User: How can a nanobody grip a site that combines an exposed strand edge, greasy side chains and opposite charges close together? The target is a HicB family antitoxin from a type II toxin-antitoxin system of Acidobacteriota.

Target sequence: MKSEAVSLPVIAGVPLDCSFWLEDDGWSGVCERLSVIVRGGSFEDAKKNMEAALQDHIERVLCEHLGRSSQRIA

Starting nanobody: QVQLVESGGGLVQAGDSLRLSCAASGLTFTDYEFGWFRQAPGREREFVASIRRSGSPSYGTDSVKGRFAISRDNAKNTMYLQMNSLKPEDTAVYYCAAILQLSENVWLVYWGQGTQVTVSS

Co-folded model of the target and the binder:
């Protein structure tokens, strides 16, 4: 019997509430639930930075989980 | 373990002053920015003020700017919010935030437990 090992990309959506405000030197945003703050020169820049930061945070949490699970199995 | 302990809240009359303190432990204080956020019942948590590592402050709204003053004492690992001319609309739970830069545009936030400020007419 022939075995196959493949990587399967999985995409999931997670709605996260964020608040944005203008400060003296640009826009800031917070995602309270994930404890992330971002800054940008415009609202659109701050929103883009938040989307990227939240994606990276979620990926990092998943990588830590998969690594922890791997260590327990090994 | 990062710990933030707020103090100085309470019940006051409109026009009174309060000074909030945030004592930080489990961190290298000078590596952090600090801030205050507040949350009234049924509302989203709102930015009030922050102070950069340089000591440069930033304030949320014009009504806060000029009435509130944020400061930090690096020797005591403590951040302060002086609140003058308090108004009933300042009533909220005030949260200390320790803000650590992760990258050029991204910061991680550690939250305190909050201290109640109530301003009666």
């Amino acid at each position: 019997m022939k075995s196959e090992a493949v990587s399967l990309p999985v995409i999931a959506g997670v709605p996260l509430d964020c608040s944005f405000w203008l400060e003296d030197d640009g826009w800031s945003g917070v995602c309270e639930r994930l404890s992330v703050i971002v800054r940008g020169g415009s609202f659109e820049d701050a929103k883009k930075n938040m989307e990227a930061a939240l994606q990276d945070h979620i990926e990092r949490v998943l990588c830590e989980h998969l690594g922890r699970s791997s260590q327990r199995i090994a | 373990q990062v710990q933030l302990v707020e103090s100085g809240g309470g019940l006051v009359q409109a026009g009174d002053s309060l000074r909030l303190s945030c004592a930080a432990s489990g961190l290298t204080f000078t590596d952090y920015e600090f801030g205050w956020f507040r949350q009234a019942p049924g509302r989203e948590r709102e930015f009030v003020a922050s102070i950069r590592r340089s000591g440069s402050p930033s304030y949320g709204t014009d009504s806060v700017k000029g009435r509130f003053a944020i400061s930090r004492d690096n020797a005591k690992n403590t951040m302060y919010l002086q609140m003058n001319s308090l108004k009933p609309e300042d009533t909220a739970v005030y949260y200390c935030a320790a803000i650590l830069q992760l990258s050029e545009n991204v910061w991680l936030v550690y939250w305190g437990q909050g201290t109640q400020v109530t301003v009666s007419s």

Reply: It has to match backbone, shape and charge at once. All structures and binding outcomes here are computed, not measured. Numbering runs sequentially along each chain, without an antibody scheme.

In the starting model, the binder's CDR3 lies along a target strand, with Asn105, Trp107 and Val109 making backbone hydrogen bonds to target Arg39, Ile37 and Ser35, respectively. Binder Arg52 forms salt bridges with target Glu23 and Asp25, while binder Glu33 pairs with target Arg39. The nanobody's framework adds Phe37 and Phe47 against target Trp21.

User: Tell me what S58Q with V106L does to affinity for the target.

Reply: It leaves predicted affinity about unchanged. Binder Ser58 hydrogen-bonds to target Glu23, whereas the longer glutamine rests against Glu23 and Asp24 and bonds to the Asp24 backbone. Binder residue 106 shifts from target Ala53 to Val36, and binder Asn105 loses its backbone bond. Gains and losses may cancel, and the starting design stays.

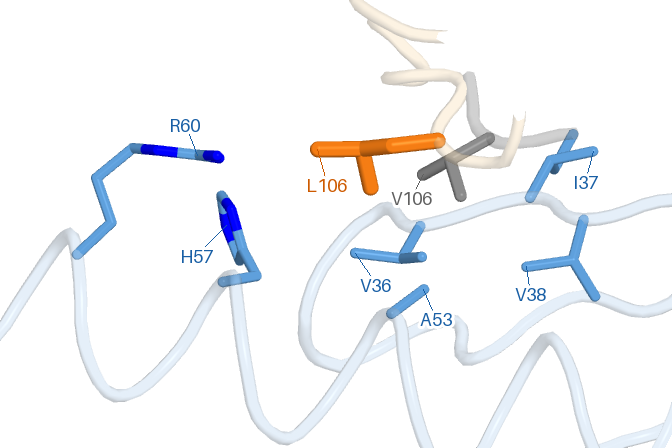
V106L, with the old side chain gray, the new one orange, and target residues including Val36 and Ala53 blue. The close-ups each come from a single predicted structure, whose polar contacts are dashed; the description keeps to bonds found in a majority of the models.

User: Label the R52N, N105T variant as gain, loss or neutral for binding.

Reply: A large predicted loss. The variant has no reliable placement, so its contacts are unknown. Neutral asparagine cannot replace the salt bridges of binder Arg52, and branched threonine might disturb the backbone pairing with target Arg39.

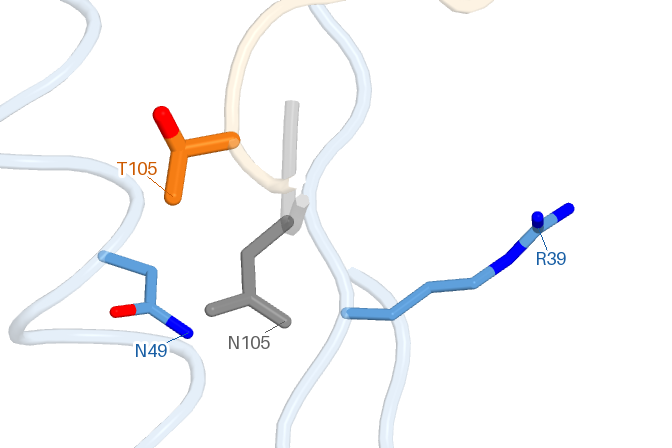
N105T near target Arg39 and Asn49, with the variant laid onto the earlier design's pose.

User: Characterise the effect of R52K with Q101R on binding.

Reply: Strongly unfavourable in the prediction, with no dependable bound arrangement. Lysine keeps the charge of binder Arg52 but lacks the broad guanidinium group that may let it span target Glu23 and Asp25. Binder Gln101 has no steady contact, though a new charge there could also matter.

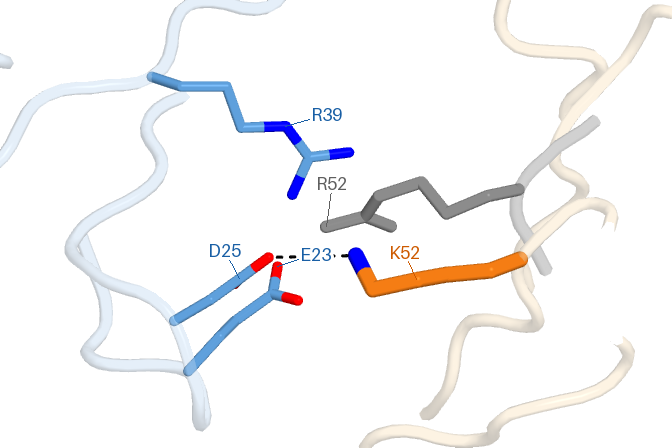
R52K beside target Glu23, Asp25 and Arg39.

User: What do E33Y and S50A do to affinity?

Reply: They lower predicted affinity sharply, and the docking becomes uncertain. Tyrosine removes the charge that pairs binder Glu33 with target Arg39, while alanine removes a hydroxyl at the fringe of target Glu23. Either could contribute.

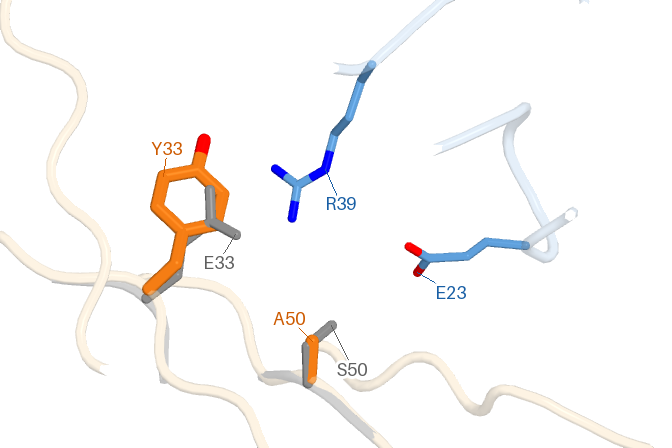
E33Y and S50A superimposed on the earlier pose, near target Glu23 and Arg39.

User: Is S50N with W107I a gain, a loss or neutral?

Reply: A large loss in modelled binding, with no trustworthy complex. Binder Trp107 lies across target Ile37, Val38 and Arg39, a stretch that isoleucine probably cannot cover. Asparagine at binder position 50 also needs more room near target Glu23.

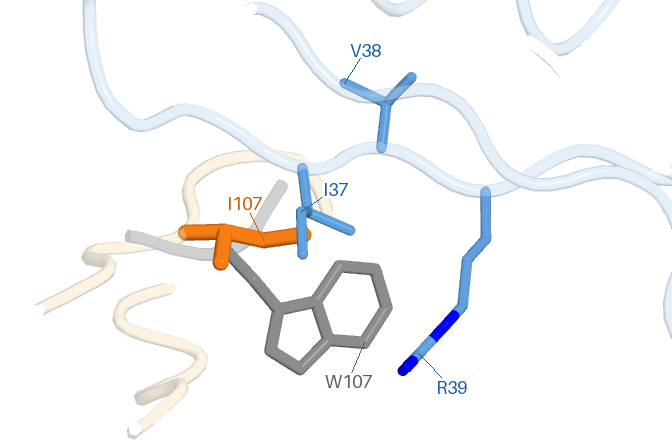
W107I overlaid on the earlier pose, with target Ile37, Val38 and Arg39.

User: How would you characterise R52Y with N105S?

Reply: Unfavourable: predicted binding suffers greatly, and the binder's position is unresolved. Tyrosine offers no positive charge to target Glu23 and Asp25. Serine could in principle keep the backbone bond of binder Asn105, but has less side chain to lay against target Asn49.

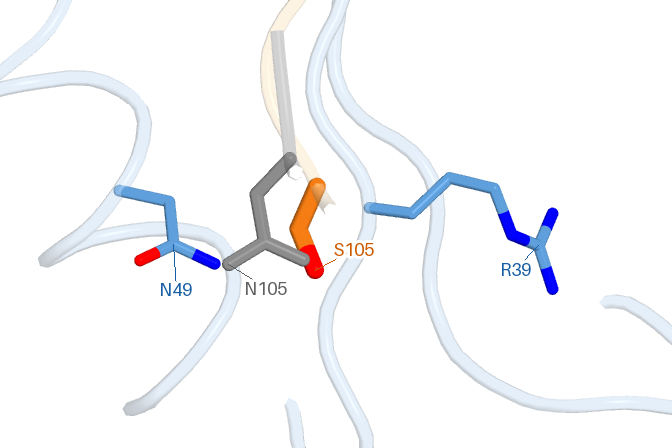
N105S beside target Arg39 and Asn49.

User: Tell me what L102A with V109Y does to affinity.

Reply: It lowers computed affinity greatly, leaving no clear binding geometry. Binder Val109 pairs with the backbone of target Ser35 and nestles against Ser35 and Ile37. Valine suits strands, and a bulky ring may crowd that pairing. Binder Leu102 has no steady contact, so any effect of shortening it may be indirect.

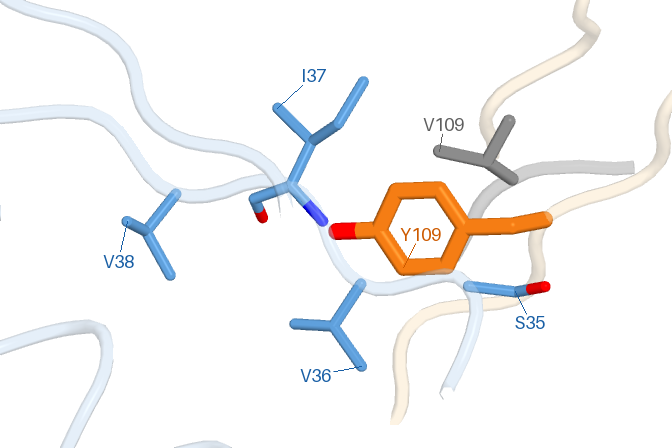
V109Y placed on the earlier pose, along target Ser35 to Val38.

User: Gain, loss or neutral for R52S, S58A and L108K together?

Reply: A large predicted loss. The substitutions remove both the binder's Arg52 charge and its Ser58 hydroxyl from target Glu23, and put lysine where leucine rests on target Ser35. Abandoning the acidic patch is a plausible cause, but there is no reliable complex to inspect.

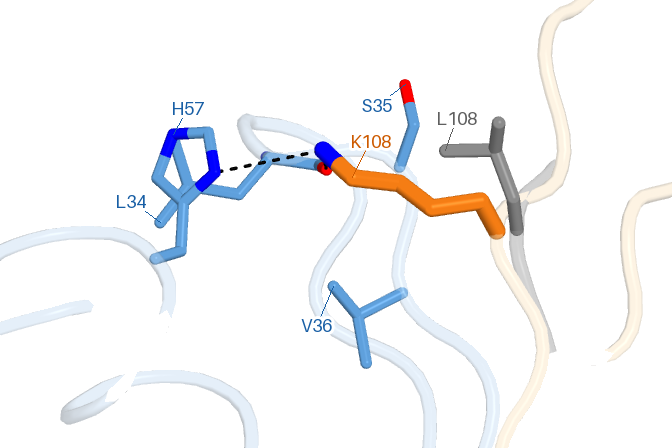
L108K with target Leu34, Ser35, Val36 and His57.

User: Characterise the effect of E33R, S50M and L102M.

Reply: Very unfavourable for predicted binding, with no settled placement. Reversing the charge of binder Glu33 would turn attraction to target Arg39 into repulsion. Methionine adds bulk at binder position 50, near target Glu23, while binder position 102 has no steady contact to lose.

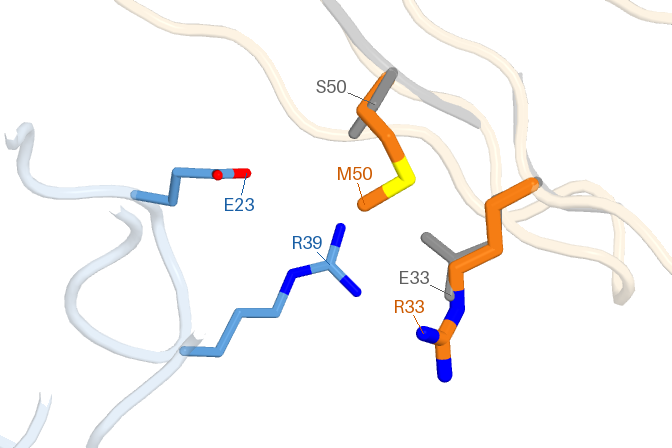
E33R and S50M laid onto the earlier pose, near target Glu23 and Arg39.

User: What happens to affinity with W107Q and V109F?

Reply: It is predicted to fall steeply, and the new contacts cannot be read. Both original binder residues pair with the target strand and touch its Ile37. Glutamine gives up a broad aromatic face, while phenylalanine may be too large for the place valine occupies.

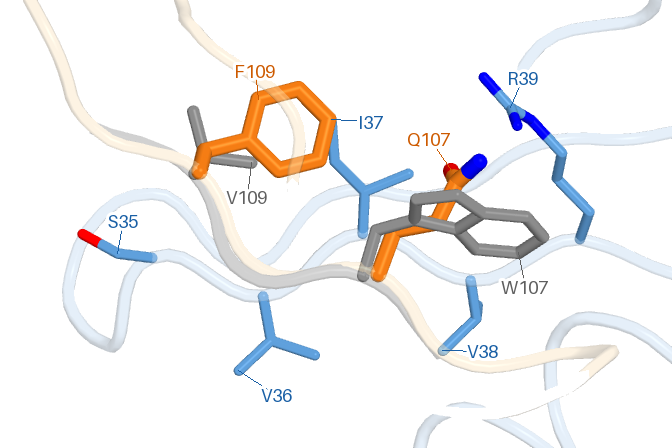
W107Q and V109F overlaid on the earlier pose, along target Ser35 to Arg39.

User: Label the E33W, R52F variant.

Reply: A large loss in computed binding, without a credible docking. Aromatic rings replace the binder's charged partners for target Arg39, Glu23 and Asp25. Covering such charges without pairing them is generally costly, which may explain the result.

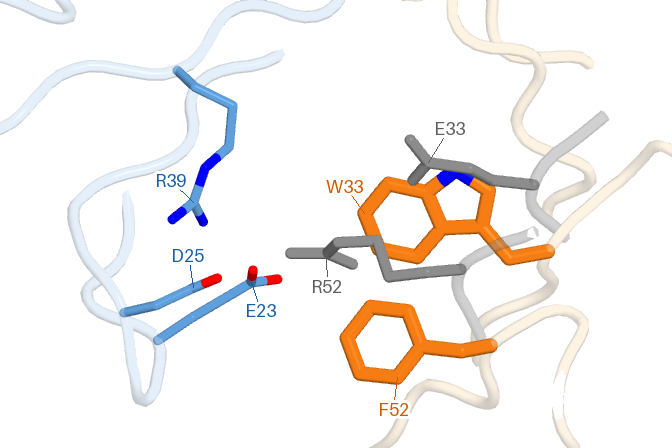
R52F and E33W with target Glu23, Asp25 and Arg39.

User: What is the effect of L102Y with N105R on binding?

Reply: Favourable: predicted binding improves, and both substitutions enter the best design so far. Binder Arg105 keeps asparagine's backbone bond to target Arg39 and its contact with target Asn49. Binder Tyr102, like leucine, finds no steady partner. Elsewhere, binder Glu44 gains a hydrogen bond to target Ser19, and binder Leu108 leaves target Ser35. These contacts do not clearly explain the gain.

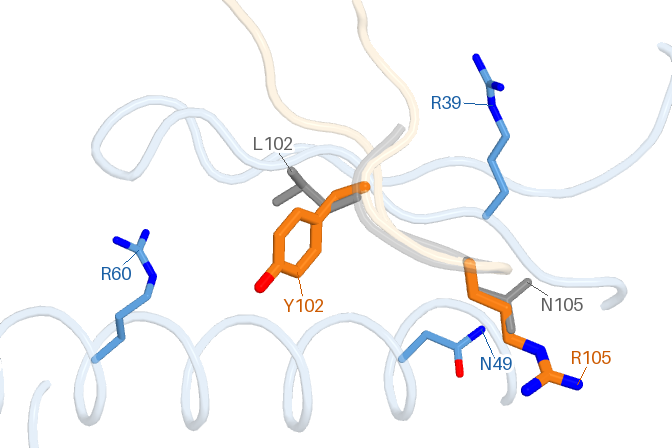
N105R and L102Y with target Arg39, Asn49 and Arg60.

User: Tell me what Y59H, I99M and Y102L do to affinity.

Reply: They raise predicted affinity. Binder Met99 rests on target Ile37 as isoleucine does, and its flexible chain may fit better. Binder His59 grazes target Asp24, where tyrosine has no steady contact, and the restored Leu102 still has no partner. Binder Leu108 regains target Ser35, while binder Trp111 loses its contact with target Val30 and a hydrogen bond to Ser35. No substitution can be credited alone. The best design so far now carries Y59H, I99M and N105R.

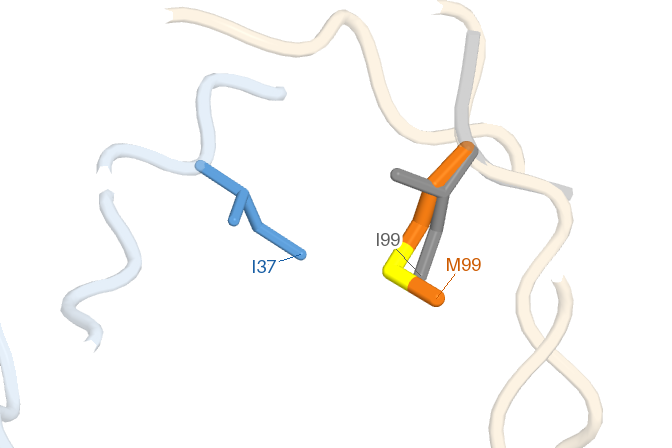
I99M beside target Ile37.

User: Is the E33Y, R52E, W107Y variant a gain, a loss or neutral?

Reply: A large predicted loss, with no dependable placement. Glutamate at binder position 52 would face the like charges of target Glu23 and Asp25. Target Arg39 also loses its acidic partner, and a smaller ring replaces the tryptophan lying along the target strand.

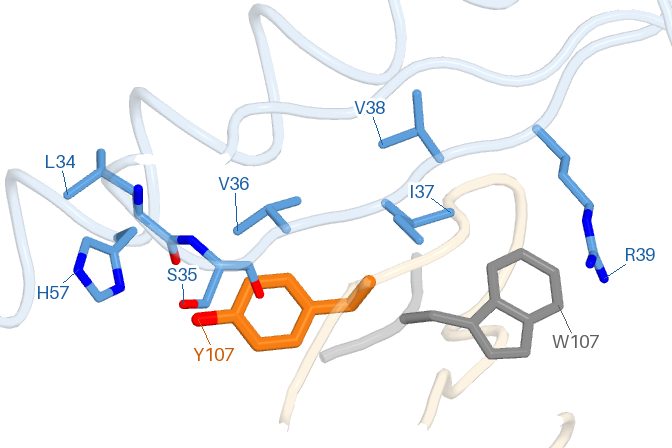
W107Y superimposed on the earlier pose, with target Leu34 to Arg39 and His57.

User: Characterise W107F with L108Y.

Reply: Unfavourable: modelled binding suffers. Binder Phe107 keeps the backbone bond to target Ile37 and still touches Ile37 and Arg39, but misses Val38, which binder Val106 now contacts. Binder Tyr108 sits on target Ser35 as leucine does. The salt bridge from binder Arg52 to target Glu23 disappears, as does the contact of binder Arg105 with target Asn49. The smaller ring may be only a partial substitute for tryptophan.

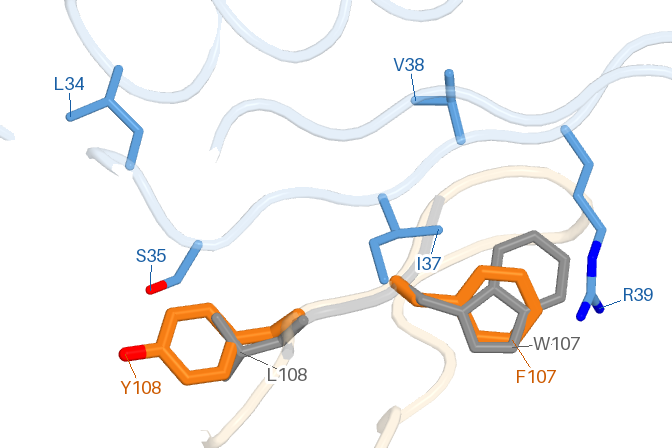
W107F and L108Y with target Ser35, Ile37, Val38 and Arg39.

User: What do R105N and L108K do to affinity?

Reply: They raise predicted affinity. Binder Asn105 makes the same contacts as arginine with target Arg39 and Asn49, while binder Lys108 only brushes target Ser35, where leucine packs. The contacts do not explain the gain, though lysine may suit a partly exposed position. L108K also appears in an earlier large loss, which suggests that its companions there did the damage. The best design so far now carries Y59H, I99M and L108K.

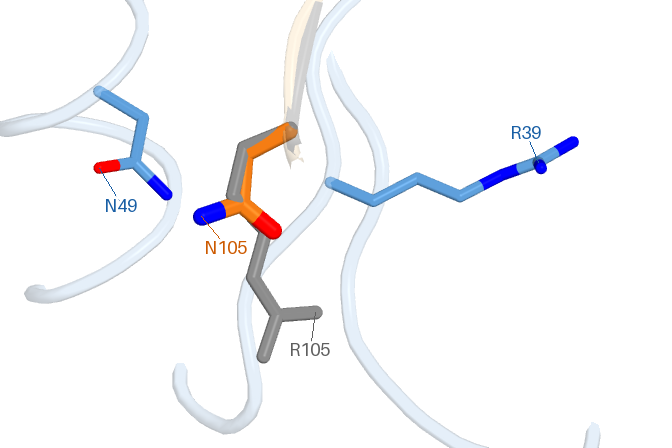
R105N beside target Arg39 and Asn49.

User: Label the variant with E33L, P57E and H59R.

Reply: A large loss in predicted binding. Binder Leu33 cannot keep the salt bridge to target Arg39. Binder Pro57 and His59 lightly touch the region around target Asp24, but neither replacement holds a steady contact. Target Glu23 loses its bonds to binder Ser50 and Arg52, and the target's Asp24 backbone loses binder Ser58. New contacts from binder Phe37 and Trp111 to target Ile37 and Ser35 apparently fail to compensate.

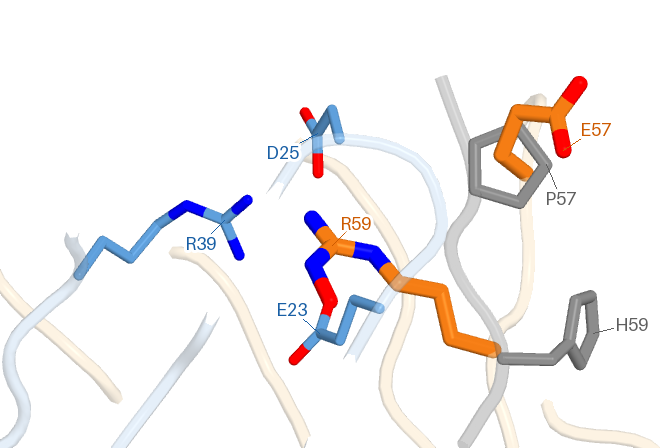
H59R and P57E with target Glu23, Asp25 and Arg39.

User: Characterise the effect of S58I with N105T.

Reply: Unfavourable: computed binding weakens. Binder Ser58 hydrogen-bonds to target Glu23 and the Asp24 backbone, whereas isoleucine merely leans on Glu23. That glutamate also loses its contacts with binder Phe47, Ser50 and Arg52, although binder Phe37 gains packing on target Val30 and Ile37. Binder Thr105 keeps asparagine's contacts, so suspicion falls on position 58, but the trial does not isolate it.

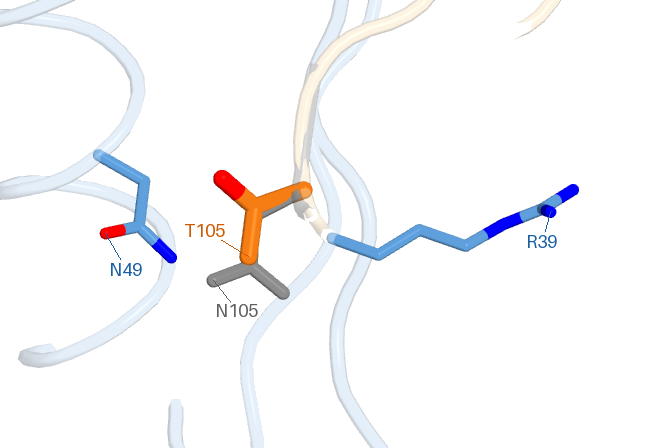
N105T beside target Arg39 and Asn49.

User: Which design is best overall?

Reply: The one carrying Y59H, I99M and L108K. It is predicted to bind far better than the start, and its interface is modelled with confidence.

Final sequence: QVQLVESGGGLVQAGDSLRLSCAASGLTFTDYEFGWFRQAPGREREFVASIRRSGSPSHGTDSVKGRFAISRDNAKNTMYLQMNSLKPEDTAVYYCAAMLQLSENVWKVYWGQGTQVTVSS

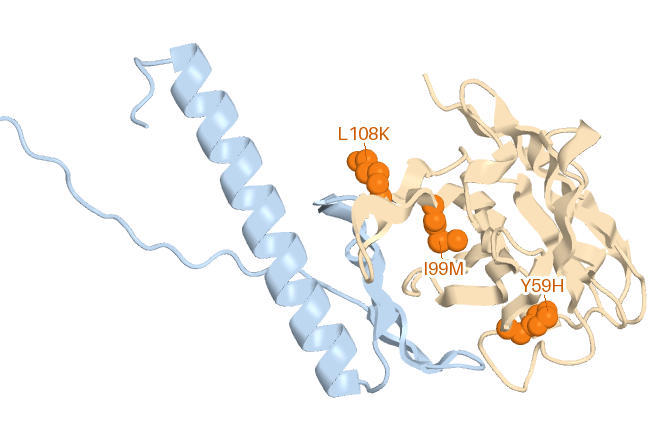
The whole final complex, with the target pale blue, the binder pale orange, and the side chains changed by Y59H, I99M and L108K as orange spheres.

User: What does this target want from a binder?

Reply: The predictions favour matched charges beside a paired strand, though every trial combines substitutions, so each position's role is inferred.

On the polar side, they favour binder Arg52 facing target Glu23 and Asp25, and binder Glu33 facing target Arg39. Every variant replacing either fares far worse, even with lysine at 52. The small hydroxyl side chains of binder Ser50 and Ser58 complete the network around target Glu23, although glutamine at 58 appears tolerated.

Along the strand, they favour backbone pairing through binder positions 105, 107 and 109, with a broad tryptophan at 107, a compact valine at 109, and asparagine or arginine at 105. The best design also keeps its framework Phe37 and Phe47 on target Trp21, and pairs its Arg45 and Lys65 with target Glu32 and Asp24.

The predicted gains come around this core, with binder His59, Met99 against target Ile37, and binder Lys108. The predictions argue against neutralising or reversing the charges at binder positions 33 and 52, removing the hydroxyls at 50 and 58 in favour of nonpolar groups, shrinking Trp107, or putting an aromatic ring at 109.